Interviewer: The binder covers an exposed strand and a neighbouring helix on a GNAT family N-acetyltransferase from Bacteroidota.

The target is: MMNFEYDIYCKDFEDLGLCELYDIMALRSEVFVVEQNCPYLDPDGKDKYCDHLMIYDVNEEKLVAYARIVPPGKSYRGYASIGRVVNSMKYRNTGLGKLLMANAIRLTKEYYPDKKIKISAQTYLSDFYQSFGFKKTGKEYLEDNIPHIAMVLD

The starting 66-residue minibinder is: RNRHFRVFVNADPDRIIRVSFSSSSSDSDSPPDFEGRVIIDAGSDDDADAYVDAILELLDRAFANQ

Computed backbone of the complex, before any changes:
């Protein structure tokens, strides 16, 4: 029997506390830079315009999953977007990724009800995103030497 | 804007998942707008998708009441 308690927050940038911002940057750096062995500048200037979806493990008092909701026009003209989708290694294969992404989609549709959602997905995760109804569009491309493909929902 | 959801999964004697939903920008002590529960079969408790699907179902009901 699983026993866990999660707090799920979604806050725009100005409502983030200093510790929440630190936790977000630490988790993104841990996965996208250190784990993926990919030196790049992860803070890309968009975070200040985003809503930040955070999942905290209440008992561990630790940020364990994160995504950002990007307003239309900041990543793709005419589309809202979801990016920086990440969960902590300890919580993989627990369904947390599904919980994170389902909430990100629901909130994006709430915030931008007249906009489709476009993402730049790492190609190896395309089946995961297709399970939510995202459809591939265009050809594969490299982003920081990692294969990606654009996908659109709705 | 600001959204807060609390999800609580407990392996108690009744094997009940309980989800509390709160929507507040500044008040952590507000009563939740929605509470619900779903029963998960204990014989399948290593199925993470079943737990997640139950949580998402409860959250969908909570969103329908906002």
């Amino acid at each position: 029997m699983m026993n866990f308690e999660y707090d799920i927050y979604c806050k725009d940038f100005e409502d983030l506390g200093l510790c929440e911002l630190y936790d977000i940057m630490a988790l993104r750096s841990e996965v996208f830079v250190v784990e993926q062995n990919c030196p790049y500048l992860d803070p890309d200037g968009k975070d200040k315009y985003c809503d930040h979806l955070m999942i905290y493990d209440v008992n561990e008092e630790k940020l364990v999953a994160y995504a950002r909701i990007v307003p239309p026009g900041k990543s793709y003209r005419g589309y809202a977007s979801i990016g920086r989708v990440v969960n902590s290694m300890k919580y993989r294969n627990t369904g947390l990724g599904k919980l994170l992404m389902a909430n990100a989609i629901r909130l994006t549709k709430e915030y931008y009800p007249d906009k489709k959602i476009k993402i730049s997905a790492q190609t190896y995760l395309s089946d995961f995103y297709q399970s939510f109804g995202f459809k591939k569009t265009g050809k594969e491309y490299l982003e920081d030497n990692i294969p990606h493909i654009a996908m659109v929902l709705d | 804007r600001n959204r807060h959801f609390r999800v609580f999964v407990n392996a108690d004697p009744d094997r009940i998942i309980r989800v509390s939903f709160s929507s507040s920008s500044s008040d952590s002590d507000s009563p939740p707008d929605f509470e619900g529960r779903v029963i998960i079969d204990a014989g399948s408790d290593d199925d993470a998708d079943a737990y997640v699907d139950a949580i998402l179902e409860l959250l969908d009901r909570a969103f329908a009441n906002q």

How do they meet?

Designer: The binder's first strand pairs with the target's, from Phe4 to Cys10, while its helix lies along the target helix bearing Lys98 and Arg106. All structures and binding changes here are computed, and none is confirmed by measurement.

Interviewer: Take the binder edits R1M, R15Y, A48N and F63Y. Arg1 forms a salt bridge with target Asp51, Arg15 grazes target Met1, and Ala48 and Phe63 rest on target Thr94 and Arg106. What happens to predicted binding?

Designer: It probably stays level, so the starting design remains our baseline. The bridge goes, but Tyr15 packs on target Met1 and Asn48 hydrogen-bonds to target Asn93's backbone, perhaps compensating.

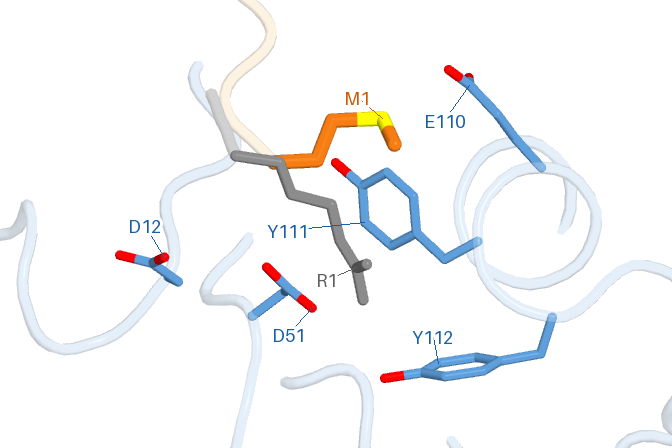
R1M near target Asp12, Asp51 and Tyr111, with the old side chain gray, the new one orange and target residues blue. Dashes in these pictures mark polar contacts in a single prediction; a bond that most other predictions lack is treated as absent in the text.

Interviewer: Do R15G and S28T compromise predicted binding? Arg15 only brushes the target, and Ser28 has no steady contact.

Designer: No, the variant is a predicted improvement and becomes the baseline. Neither new residue holds a contact. Elsewhere, binder Tyr51 gains packing on target Phe4, but the contacts offer no clear explanation.

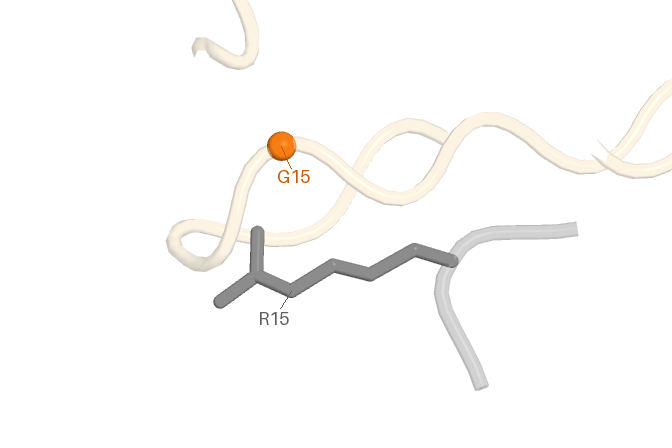
R15G, with the old binder laid onto the new pose and no target residue close enough to draw.

Interviewer: Consider R3G, A11R, Y51K and D60S. Arg3 and Asp60 bridge to target Glu110 and Arg106, while Ala11 and Tyr51 pack on target Met2 and Phe4. Is this a downgrade?

Designer: Yes, a large predicted one, with no reliable binding pose. Losing salt bridges and aromatic packing together could explain it.

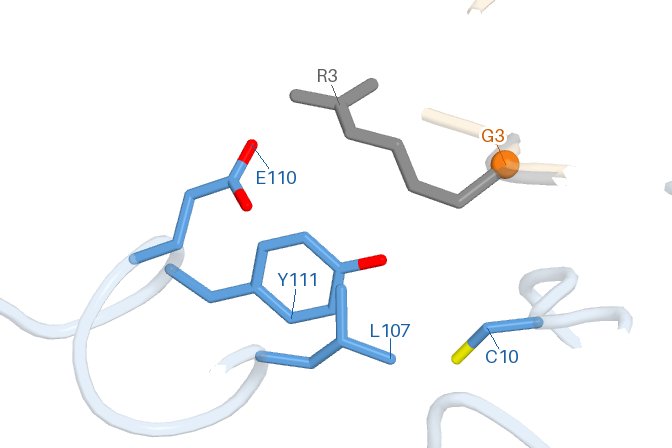
R3G beside target Cys10, Leu107 and Glu110.

Interviewer: Would R6V with V9M be expected to raise or lower binding? Arg6 bridges to target Glu5 and Asp7, and Val9 pairs with target Phe4.

Designer: Lower it, most likely. The binder's modelled placement becomes uncertain. Valine cannot complement those acidic residues, though the methionine may also contribute.

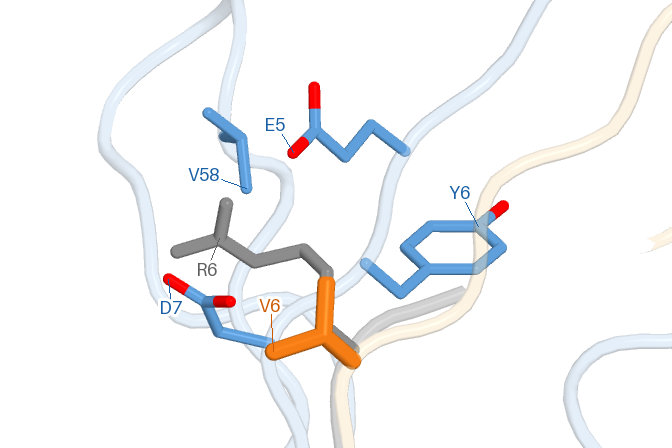
R6V beside target Glu5, Asp7 and Val58.

Interviewer: What happens with N2G and D53R? Asn2 touches target Lys11 and Asp15, and Asp53 bridges to target Lys98.

Designer: Binding is predicted to deteriorate, and no convincing pose emerges. Arginine may repel that lysine, and glycine may loosen the binder's strand.

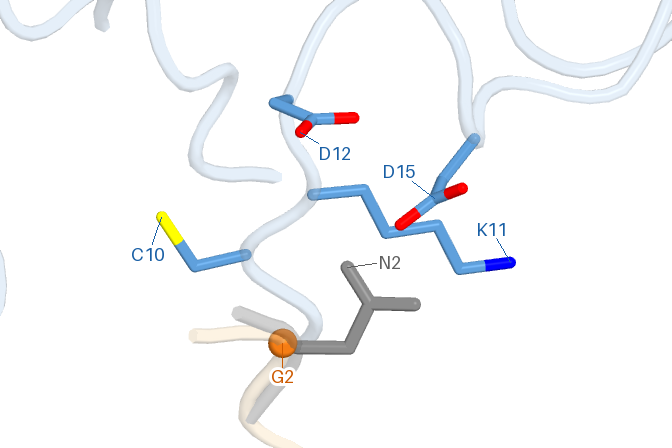
N2G near target Lys11, Asp12 and Asp15.

Interviewer: Do D45G, Y51W, L56A and N65A compromise modelled binding? Asp45 hydrogen-bonds to target Met1, Tyr51 contacts target Phe4 and Thr94, Leu56 packs on target Lys98 and Ala102, and Asn65 is free.

Designer: No, the variant is predicted to match the baseline, which stays. Trp51 spreads across target Phe4, Gly95 and Leu99, possibly offsetting the contacts lost at binder positions 45 and 56.

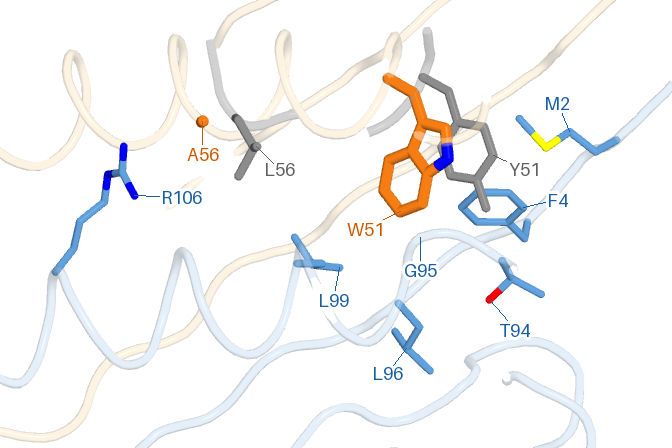
Y51W and L56A with target Phe4, Gly95, Leu99 and Arg106.

Interviewer: Should F5W with F63L be considered a downgrade? Phe5 packs on target Ile8, and Phe63 on target Arg106 and Leu107.

Designer: No, a predicted upgrade, and both edits carry forward. Trp5 keeps the strand pairing and reaches from target Ile8 to Leu107, while Leu63 makes only glancing contact. The larger ring plausibly covers more of that hydrophobic patch, though its effect isn't isolated.

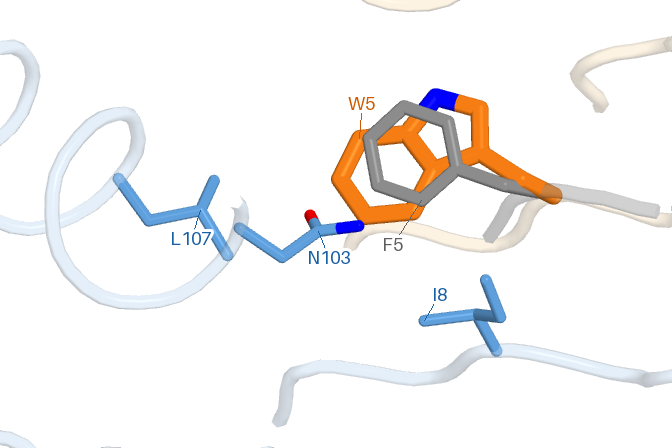
F5W with target Ile8, Asn103 and Leu107.

Interviewer: Would L56Y and L59E be predicted to raise or lower binding? Leu56 lies on target Leu99, Ala102 and Arg106, and Leu59 on target Asn103 and Arg106.

Designer: Lower it sharply, most likely, leaving no trustworthy pose. Tyrosine may crowd the helices, and glutamate may be costly to bury, even near an arginine.

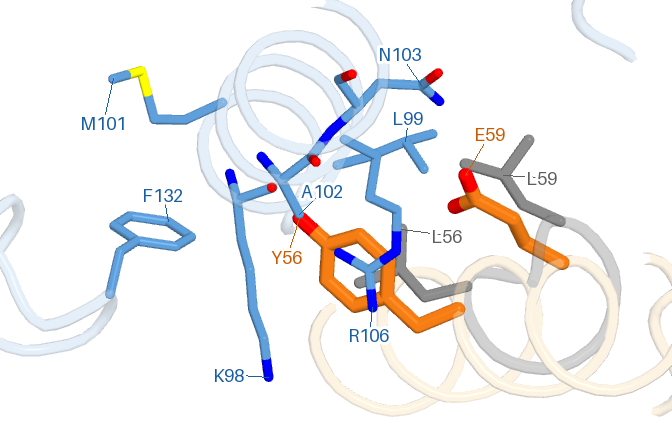
L56Y and L59E laid onto the earlier pose, near target Leu99, Ala102, Asn103 and Arg106.

Interviewer: What happens with R6D and A11T? Arg6 still bridges to target Glu5 and Asp7, and Ala11 pairs with target Met2.

Designer: Computed binding deteriorates. Thr11 keeps the backbone pairing, but Asp6 sits close to both acids, so repulsion is the likely cause.

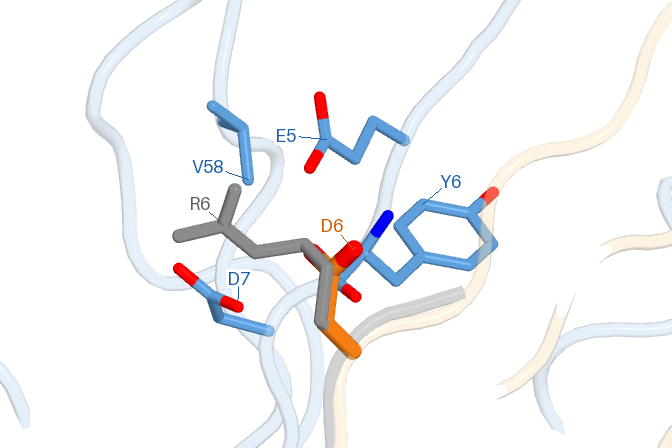
R6D beside target Glu5 and Asp7.

Interviewer: Are R3K and D60S expected to compromise binding? Arg3 and Asp60 hold the bridges to target Glu110 and Arg106.

Designer: Yes, severely in the prediction, and the pose is unresolved. Lysine preserves the charge, so either arginine's shape matters, or losing Asp60 does, or both.

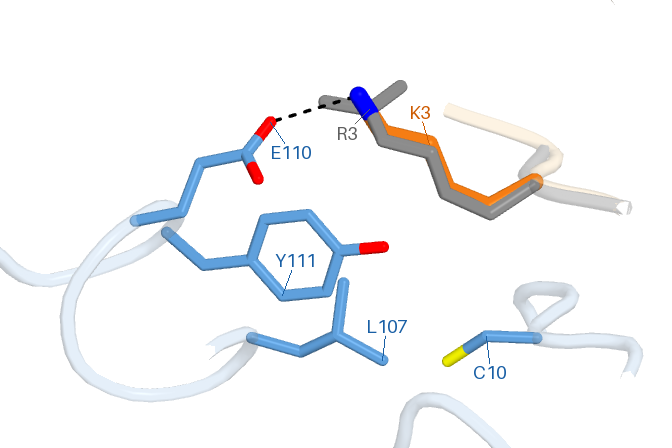
R3K near target Cys10, Leu107 and Glu110.

Interviewer: Are A11E, A48P, A50V and L59F a downgrade? Ala11 contacts target Met2, Ala48 target Thr94, and Leu59 target Asn103 and Arg106. Ala50 has no steady partner.

Designer: No, a large predicted upgrade, and the new baseline. Glu11 adds a hydrogen bond to target Met2's backbone, Pro48 extends to target Gly95, and Phe59 reaches target Leu107. Val50 stays out of contact. Fuller packing along the helix may help, but no edit can claim sole credit.

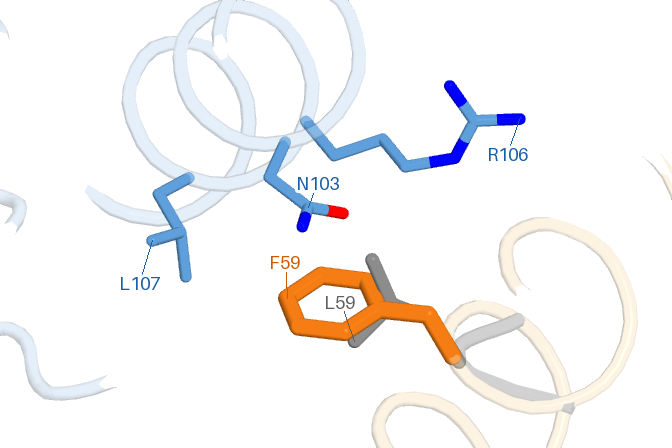
L59F with target Asn103, Arg106 and Leu107.

Interviewer: Would Y51A with L56D be expected to raise or lower binding? Tyr51 contacts target Met2, Phe4 and Thr94, and Leu56 covers target Leu99, Ala102 and Arg106.

Designer: Lower it greatly, most likely. The binder shifts, Ala51 loses contact, and Asp56 hardly reaches the target. Alanine at 56 is tolerated alongside Trp51, so the missing ring or the added charge probably matters more than leucine's size.

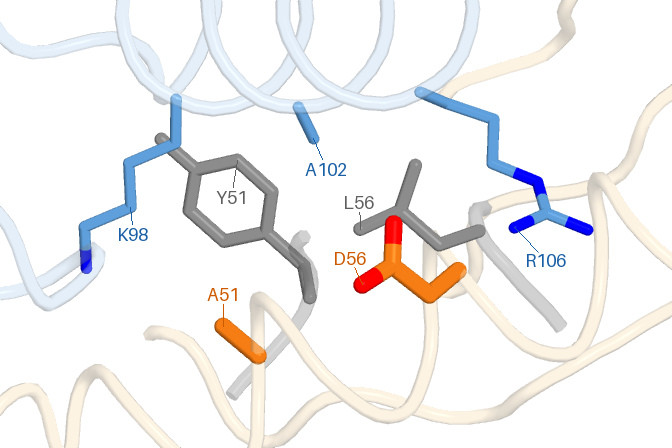
L56D and Y51A, with the old binder laid onto the new pose, near target Lys98, Ala102 and Arg106.

Interviewer: What happens with F8A and P48Q? Phe8 rests on target Asn3 and Glu5, and Pro48 on target Thr94 and Gly95.

Designer: Predicted binding stays about level, and the baseline stands. Ala8 still touches target Glu5, and Gln48 target Thr94, suggesting that neither position needs its ring.

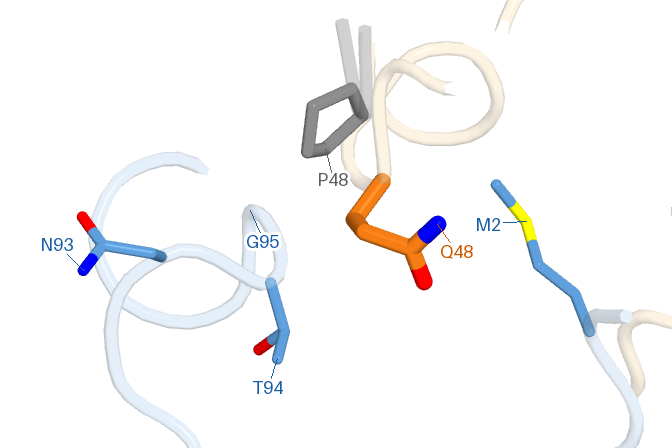
P48Q near target Asn93, Thr94 and Gly95.

Interviewer: Do W5Y and Y51W compromise predicted binding? Trp5 covers target Ile8, Cys10 and Leu107, and Tyr51 packs on target Met2 and Phe4.

Designer: No, they're expected to match the baseline, so neither is kept. Tyr5 retains only target Ile8, while Trp51 adds target Gly95 and Leu99. Loss and gain may cancel.

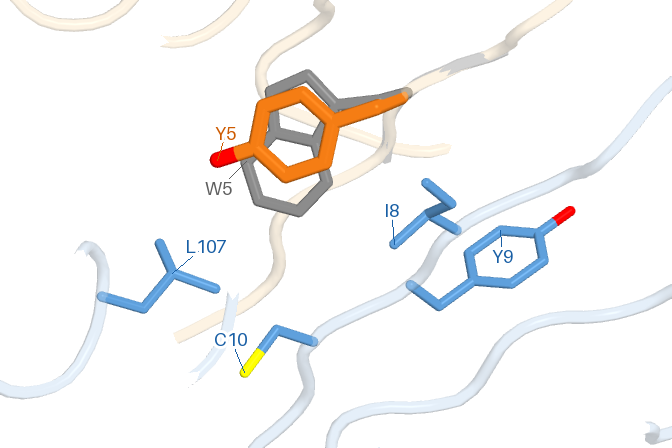
W5Y with target Ile8, Cys10 and Leu107.

Interviewer: Is N10H with D60Q a downgrade? Asn10 skims target Met2 and Asn3, and Asp60 bridges to target Arg106.

Designer: Yes, a predicted downgrade. His10 hydrogen-bonds to target Asn3, but neutral Gln60 scarcely meets the arginine. The lost bridge may outweigh the new bond.

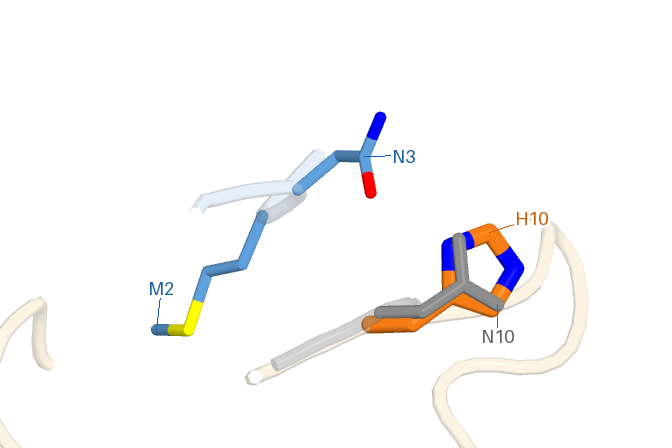
N10H beside target Met2 and Asn3.

Interviewer: Would R3W and W5I be predicted to raise or lower binding? Arg3 bridges to target Glu110, and Trp5 spans target Ile8, Cys10 and Leu107.

Designer: Lower it considerably, most likely. Trp3 takes over that patch, while Ile5 keeps only its backbone pairing. Moving the ring apparently cannot make up for losing the bridge and the packing at position 5.

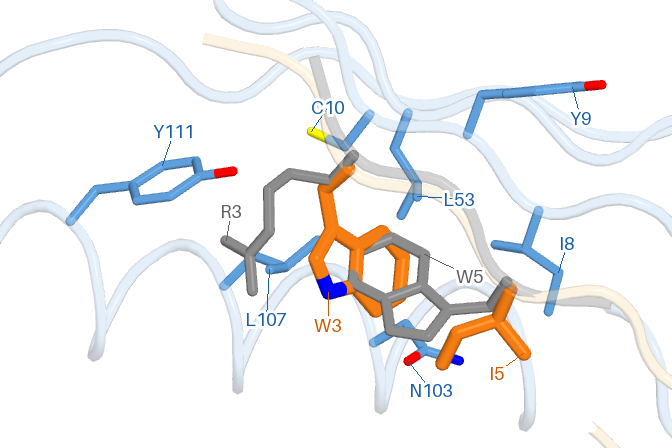
R3W and W5I with target Ile8, Cys10, Leu107 and Tyr111.

Interviewer: What happens with V9L, P13V, I17L and D60V? Val9 packs on target Met2 and Phe4, Pro13 on target Met1, Ile17 grazes target Met2, and Asp60 bridges to target Arg106.

Designer: Binding is expected to deteriorate badly. Leu9 keeps its contacts, Val13 and Leu17 lose theirs, and Val60 touches the arginine without a bridge. Every variant replacing Asp60 fares worse, which implicates that charge, though it never changes alone.

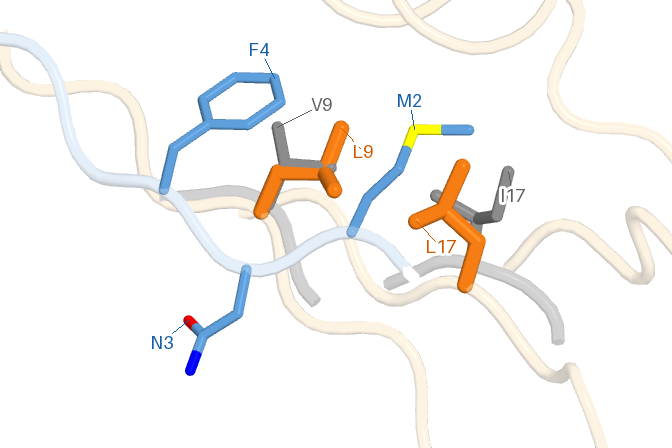
V9L and I17L near target Met2, Asn3 and Phe4.

Interviewer: Which design comes out best?

Designer: The one carrying F5W, A11E, R15G, S28T, A48P, A50V, L59F and F63L. It has a confidently modelled interface and is predicted to bind far better than the start.

Its sequence is: RNRHWRVFVNEDPDGIIRVSFSSSSSDTDSPPDFEGRVIIDAGSDDDPDVYVDAILELFDRALANQ

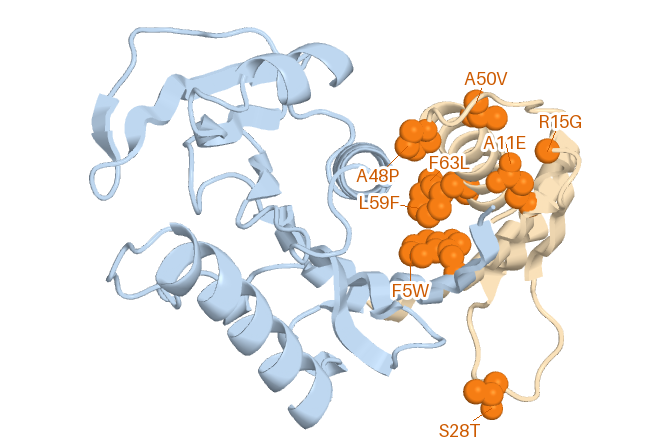
The final complex, with the target pale blue, the binder pale orange and side chains that differ from the start as orange spheres.

Interviewer: What does this target want from a binder?

Designer: The predictions favor a strand paired along target Met2 to Asp12, with hydrophobic packing flanked by complementary charges. On the binder, that means aromatics at 5 and 59 toward target Ile8 and Leu107, another at 51 over target Phe4, and a modest nonpolar residue at 56. They also favor keeping binder Arg3 for target Glu110, Arg6 for Glu5 and Asp7, Asp60 for Arg106 and, less certainly, Asp53 for Lys98.

Binder positions 8 and 48 look tolerant. Since the edits come in groups, individual preferences remain inferences, but the predictions argue against acids at 6, 56 or 59, stripping the ring from 51, and giving up the salt bridges at 3, 6 and 60.